A binder for this site on the Flavobacterium VCBS repeat-containing protein faces a mixed surface. Aliphatic side chains and prolines lie among acidic loops and exposed backbone, so the problem is to cover the nonpolar groups without leaving the polar ones stripped of water and short of partners.

The target sequence is: MKEGLFTLLLAFSLASCKKEKSTDTIATPPAITAVPTQPISRPVNDYDGDGIADEAEVILVKEGEGNPVEDDTPSEYAIAFNNKKFAQLPIGCCEATIIPEGDLDGDGAAELSVFQSPMNGCVHTMTTYTFRNGKWQKLFRPFLVPTGCDEISKEELEKLVYKENGKVYIMETDVNDEDFKKNPIDVKL

The starting design is a 63-residue minibinder: MLRVIVEGSNYNAISRLKVEPISKTRIKVTYKDGTEEVVKVDYGKYNTVELKNGDLILANIVE

Computed backbone of the complex, before any changes:
Amino acid sequence: MKEGLFTLLLAFSLASCKKEKSTDTIATPPAITAVPTQPISRPVNDYDGDGIADEAEVILVKEGEGNPVEDDTPSEYAIAFNNKKFAQLPIGCCEATIIPEGDLDGDGAAELSVFQSPMNGCVHTMTTYTFRNGKWQKLFRPFLVPTGCDEISKEELEKLVYKENGKVYIMETDVNDEDFKKNPIDVKL
Amino acid sequence: MLRVIVEGSNYNAISRLKVEPISKTRIKVTYKDGTEEVVKVDYGKYNTVELKNGDLILANIVE
Repeated sequence: MKEGLFTLLLAFSLASCKKEKSTDTIATPPAITAVPTQPISRPVNDYDGDGIADEAEVILVKEGEGNPVEDDTPSEYAIAFNNKKFAQLPIGCCEATIIPEGDLDGDGAAELSVFQSPMNGCVHTMTTYTFRNGKWQKLFRPFLVPTGCDEISKEELEKLVYKENGKVYIMETDVNDEDFKKNPIDVKL
Repeated sequence: MLRVIVEGSNYNAISRLKVEPISKTRIKVTYKDGTEEVVKVDYGKYNTVELKNGDLILANIVE
């Protein structure tokens, strides 16, 4: 079931791509030049609901090296934002892909998912955050994403958390099923 | 003799985490600061366990 150990320790560089059009969002104004009508101004990454896209990146905040007996100090990562209103979001180890989710809970502000590589093995974690009252908090329980040590496309990652008929679902793998069937689970916000 | 197989995205990142079976349906998790947590699980299958620090592991008690 689990194959190889570090085959999927590739850094994922995911440009946000929920296929949704912003209706009235003004993203970042251009510095000098063209009027921005670009899809990157869409509200899928409007994390505080102010109508302006909030860009984010994964940064290394502590490089791993010898302390827990020189064998076990992992690197630590965080998500940093171009808008300094947002505190950095510590996410631990290891490399991660940011997936803007749009407004999952209906409060006018977008949510942010983090697909994070393990330090060892091929079982990743998906964690979805909302920015509320000046701080990041999990919107619902995290879930594991076994990858089989294969690279997962951005398109596939974008399908793991979704909204349908006003409800939020996750596509959760049954790790005890011989075929690793994924089932939609209503997270019941 | 019971064993527990542990997998998870951040298991090694909390390397001082000790996970051991205390029965067919319970594991004991010991954290770096020495605190303990007992978690009820199903025997013979992988169980998703959310740790106090928010990390997830899979645990499977065998034998």

Every structure here is predicted, and each effect reflects a computed assessment of the interface rather than a measurement.

At the start, L56 and L58 on the binder's sixth strand lie against target P142, F143, L144 and V175. Binder K45 and Y46 meet target N176 from one loop. From another, N10 hydrogen-bonds to the backbone of target C93 and S15 rests on target D72. This design is the running best until another improves on it.

With Y46M/E50R, the modelled interaction is essentially unchanged. Binder M46 keeps the backbone hydrogen bond to target N176 and adds packing on V175. On the fifth strand, R50 reaches the backbone of target P142 but also sits against the like charge of target R141, and binder N10 loses its hydrogen bond. Gains and costs may cancel, and neither substitution is kept.

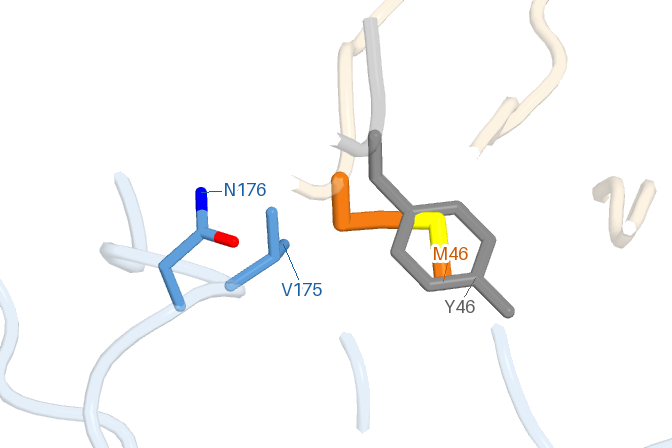
Y46M beside target V175 and N176, with the old side chain gray, the new one orange and the target's residues blue. Dashes in these pictures mark polar contacts in a single prediction; a bond that most other predictions lack is treated as absent in the text.

N12R/A13I/L56S weakens the modelled interaction. Binder loop residues N12 and A13 only graze the target around M119, whereas L56 covers target P142, F143 and L144. The variant cannot be placed reliably. Putting a small hydroxyl side chain on that nonpolar patch is a plausible cause, though the bulkier loop residues could also contribute.

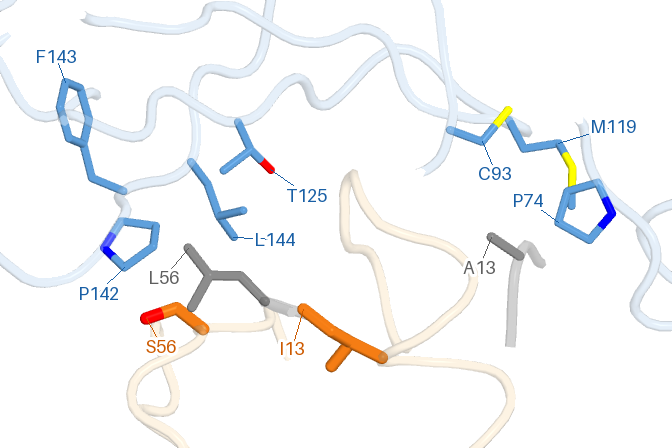
L56S and A13I, with target P74, M119, P142, F143 and L144.

E7F makes no real difference to the modelled interaction. On the binder's first strand, the glutamate just brushes target V123, and the phenylalanine finds no lasting partner, so its ring apparently buries nothing useful. Binder N10 again loses its hydrogen bond, and the starting design stays.

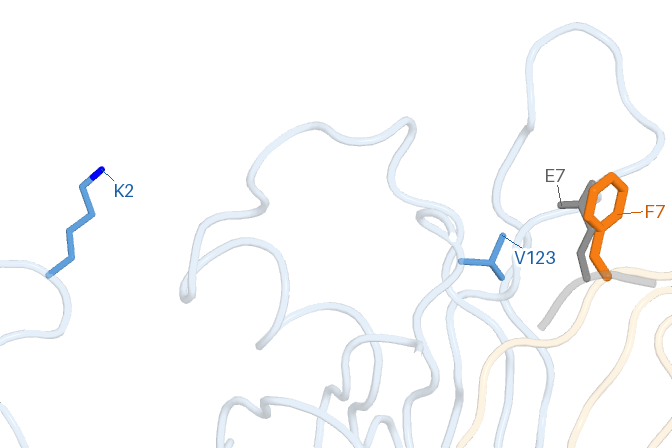
E7F, with target K2 and V123.

The modelled interaction gets weaker with S15A/Y43F/L56S. Before the change, binder S15 rests on target D72, Y43 has no stable contact, and L56 lies on the patch around target L144. Afterwards there is no dependable pose. Both designs containing L56S lose their placement, which casts suspicion on it without isolating it.

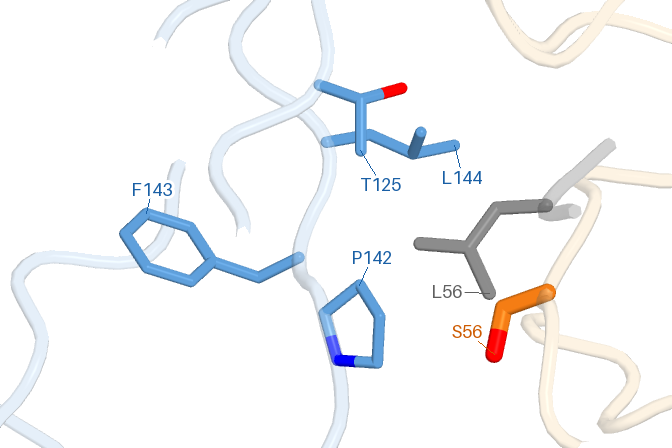
L56S, with target T125, P142, F143 and L144.

N10D/Y46D gives a weaker modelled interaction. The original loop residues hydrogen-bond to target C93 and N176 respectively, while the variant's position is too uncertain to read. Both aspartates add negative charge near acidic stretches of the target, so repulsion is a reasonable guess.

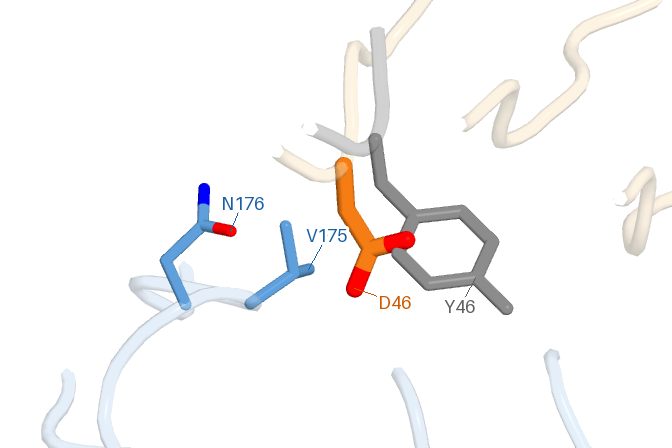
Y46D, with target V175 and N176.

Y46K strengthens the modelled interaction and becomes the running best. The lysine preserves the backbone hydrogen bond to target N176 and also lies against V175. Methionine makes the same contacts without a gain, albeit alongside E50R, so packing may not be the explanation. Target V175 and N176 are flanked by D174, D177, E178 and D179, and a positive charge probably suits that neighbourhood even though no salt bridge appears.

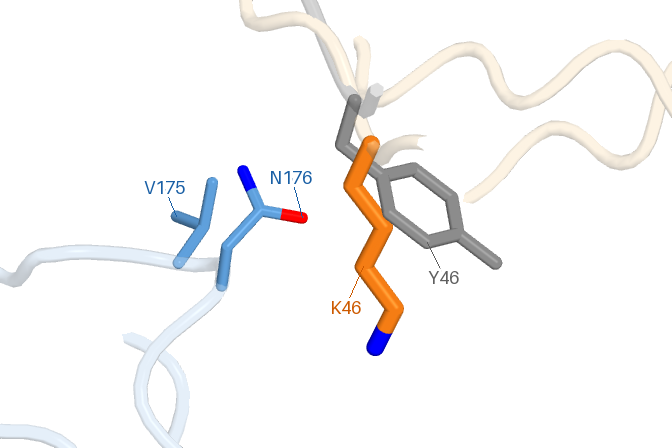
Y46K beside target V175 and N176.

After N10V, the modelled interaction is about as strong as before. In the running best, binder N10 only skims target C93 and M119, and valine makes no persistent contact. There seems to be little to lose or gain in this pose, and the asparagine stays.

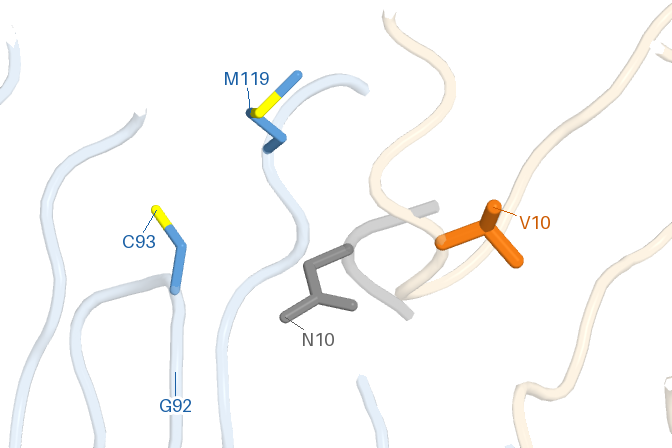
N10V, with target G92, C93 and M119.

K46Q makes the modelled interaction weaker. The lysine's contacts with target V175 and N176 give way to a complex that cannot be modelled with confidence. Glutamine offers the same backbone and a fairly long side chain but no charge, which supports the idea that charge matters here.

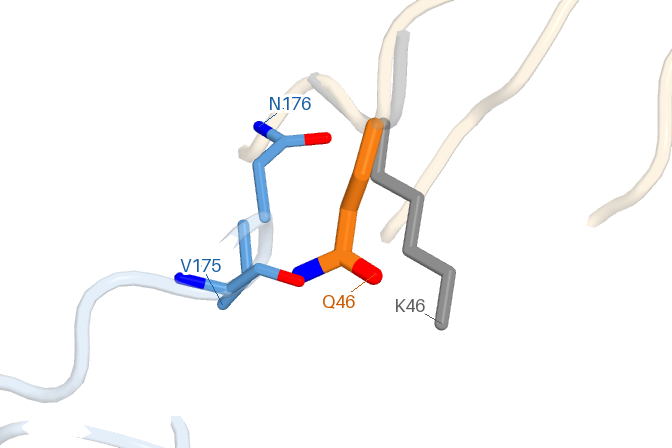
K46Q laid onto the earlier design's pose, with target V175 and N176.

With K32A/L56M/L58Y, the modelled interaction gets stronger, and all three substitutions are carried forward. The binder shifts, and Y58 retains the leucine's contacts with target L144 and V175 while extending to V123 and P146. Binder M56 holds target P142 and L144 but gives up F143, and loop position 32 has no stable contact either way. The broad aromatic ring spanning more nonpolar surface is the likeliest contributor, though its effect is not separated from the others.

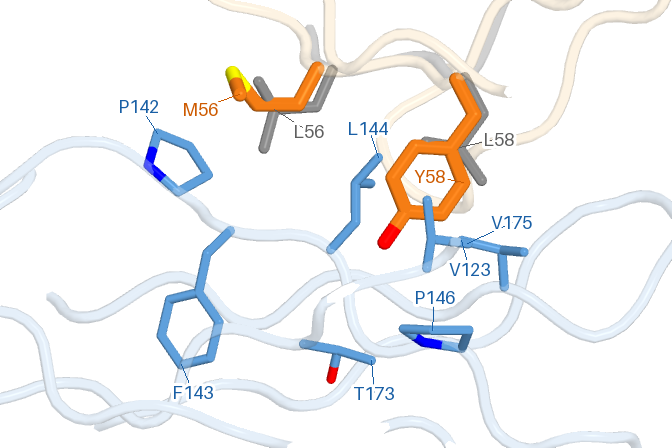
L58Y and L56M, with target V123, P142, F143, L144, P146 and V175.

E7I/N12H leaves the modelled interaction weaker. Binder E7 by now packs against target V123, a contact that isoleucine does not keep. In a shifted pose, position 12 goes from grazing target G92 and C93 to hydrogen-bonding with D72 and lying against P74 and M119. Binder N10 and R16 also gain hydrogen bonds, to target T125 and the E70 backbone. These added contacts do not explain the decline; losing V123 or moving the binder may cost more than they return.

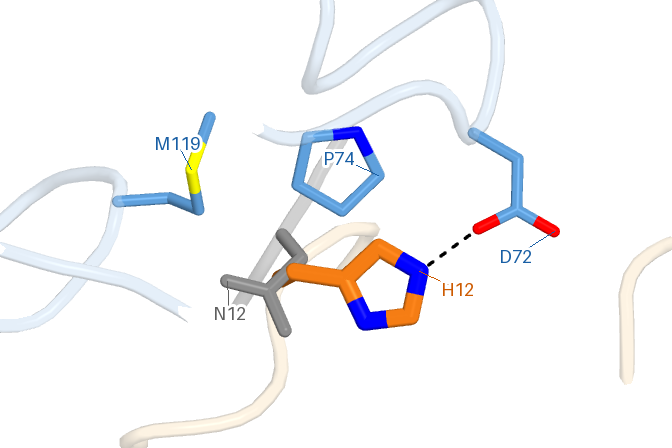
N12H, with the old binder laid onto the new pose beside target D72, P74 and M119.

S9G/N10V yields a stronger modelled interaction and a new running best. The pose moves again, and where N10 had no stable partner, V10 forms a backbone-to-backbone hydrogen bond with target C93 and packs against Q116. Binder G9, like the serine, touches the target only lightly, and Y58 lets go of target P146. Since N10V alone is neutral in an earlier background, glycine may give the loop the freedom to seat the valine, although the intervening changes to the sixth strand could matter too.

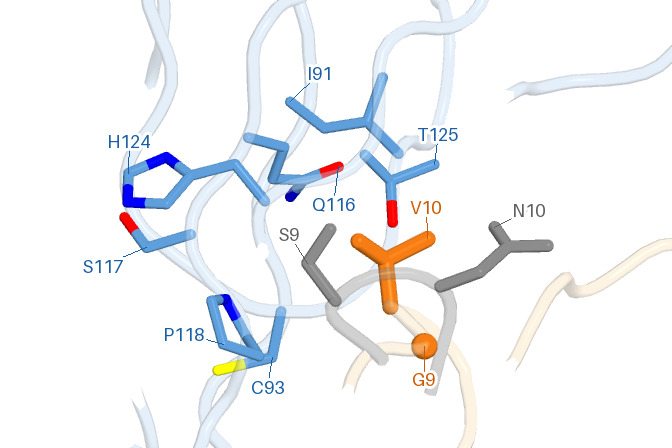
N10V and S9G, with target C93, Q116, P118 and T125.

The modelled interaction weakens with E7D. Both side chains pack against target V123 and carry the same charge, so the contacts offer no clear reason. Aspartate is a methylene shorter and may hold its carboxylate less comfortably beside the valine.

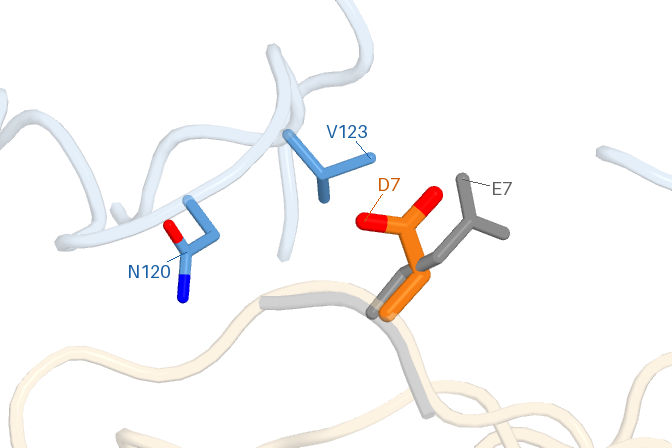
E7D, with target N120 and V123.

V10F/A13M/S15Y produces a weaker modelled interaction. The binder shifts, and F10 has neither the valine's backbone bond to target C93 nor its packing on Q116. Position 13 moves from target P74 to M119, and position 15 exchanges a hydrogen bond to the backbone of target D72 for packing on that residue. Together, the larger side chains seem to be more than this loop can accommodate in its earlier seat.

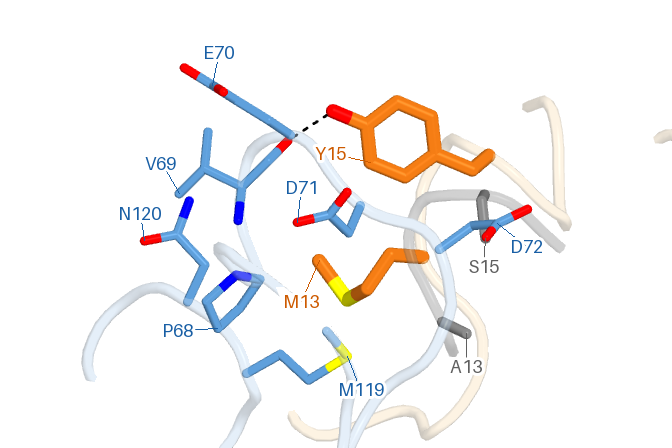
S15Y and A13M, with target E70, D71, D72, M119 and N120.

Y58K makes the modelled interaction much weaker. The tyrosine bridges target V123, L144 and V175, and with lysine no reliable pose remains. This single substitution points to a need for nonpolar bulk at position 58, where a flexible chain with a charged tip would cover the patch poorly and be costly to desolvate.

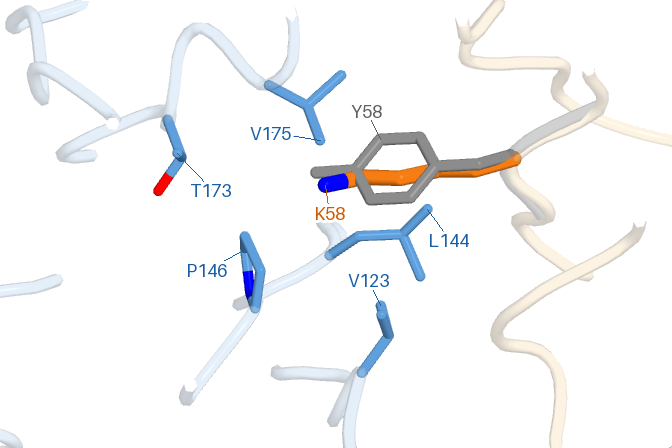
Y58K laid onto the earlier design's pose, with target V123, L144, P146, T173 and V175.

With K46E/M56A, the modelled interaction gets weaker. Binder E46 keeps the lysine's contacts with target V175 and N176, while A56 still touches target L144 but no longer reaches P142. Gains elsewhere do not compensate, among them a salt bridge from binder R16 to target D72 and a backbone hydrogen bond from binder G54 to target K138. Charge reversal beside the acidic loop and thinner packing on the strand could each be responsible.

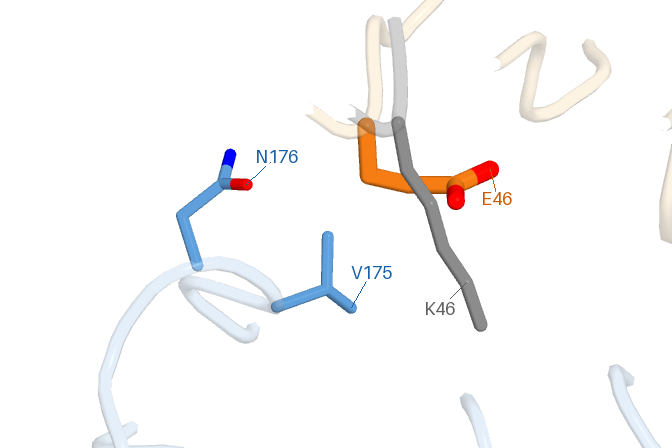
K46E beside target V175 and N176.

Y11W makes the modelled interaction stronger and is carried forward. In the binder's loop, the tyrosine lies on target I91 and G92, and the larger indole extends that coverage to P90. Its neighbours also settle in, with V10 packing on target C93 and I14 on target E76 and G92. Glycine leaves the target's backbone exposed, which probably suits a broad, flat ring.

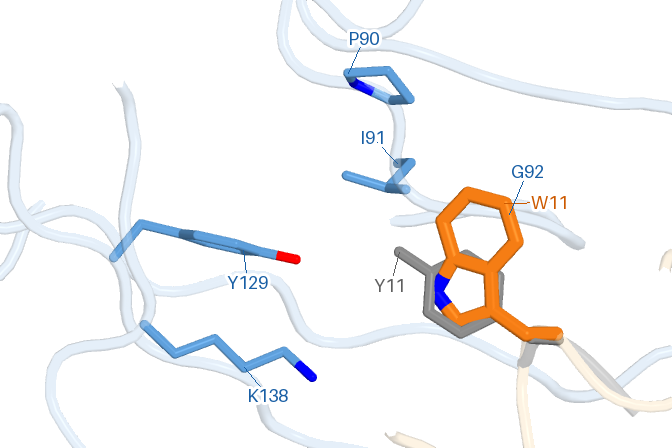
Y11W, with target P90, I91, G92, Y129 and K138.

V10M/E50A/G54D weakens the modelled interaction sharply. Binder M10 touches target Q116 and T125 but loses the backbone pairing with C93. On the sixth strand, D54 lies against target P142 and lacks the glycine's backbone bond to target K138, while A50 gives up only a glancing contact with target R141. In the shifted pose, W11 leaves target P90, I91 and G92 for M119. Extra bulk at position 10 or 54 may push the binder out of register, but this design cannot tell which.

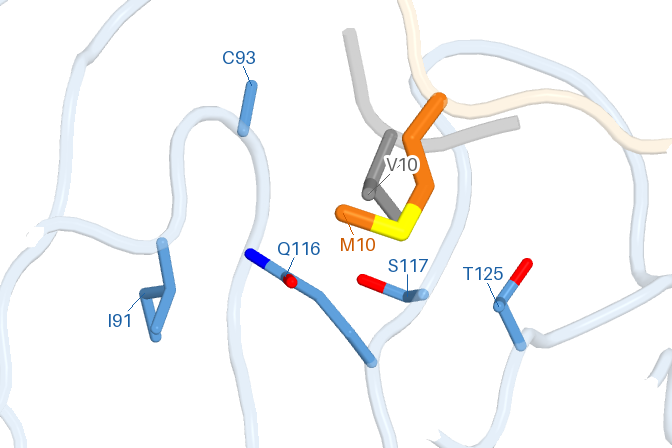
V10M, with target I91, C93, Q116, S117 and T125.

The best design overall carries S9G/N10V/Y11W/K32A/Y46K/L56M/L58Y. Its modelled interaction is much stronger than that of the start, and its interface is predicted with confidence.

Its sequence is: MLRVIVEGGVWNAISRLKVEPISKTRIKVTYADGTEEVVKVDYGKKNTVELKNGDMIYANIVE

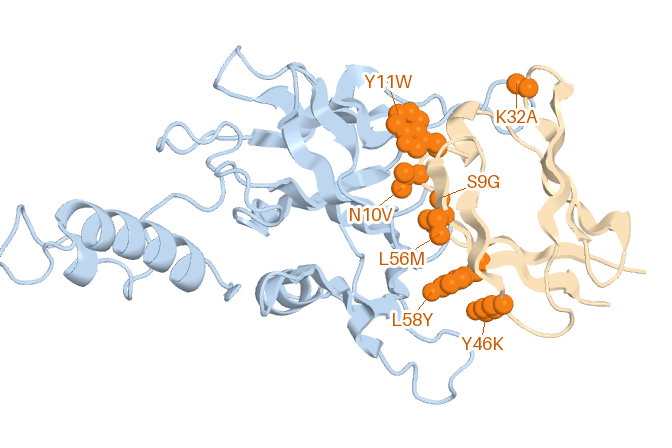
The whole final complex, with the target pale blue, the binder pale orange and the side chains that differ from the start as orange spheres.

The predictions favor a binder that covers the target's nonpolar patch from its sixth strand, with tyrosine at 58 across target V123, L144 and V175, and methionine or leucine at 56 over target P142 and L144. They favor tryptophan at 11 against target P90 to G92, and a compact G9 and V10 pair whose valine backbone bonds to target C93. At binder position 46 they prefer lysine, probably for its charge beside the acidic loop. Binder E7 fares better than aspartate against target V123, and the best design keeps G54, with its backbone bond to target K138.

They disfavor lysine at 58 and glutamine in place of K46. From combined substitutions, and so less certainly, they also argue against acidic residues at 46 or 54, small side chains at 56 and bulky ones at 10. New polar contacts at the edges are not expected to make up for disturbing these central positions.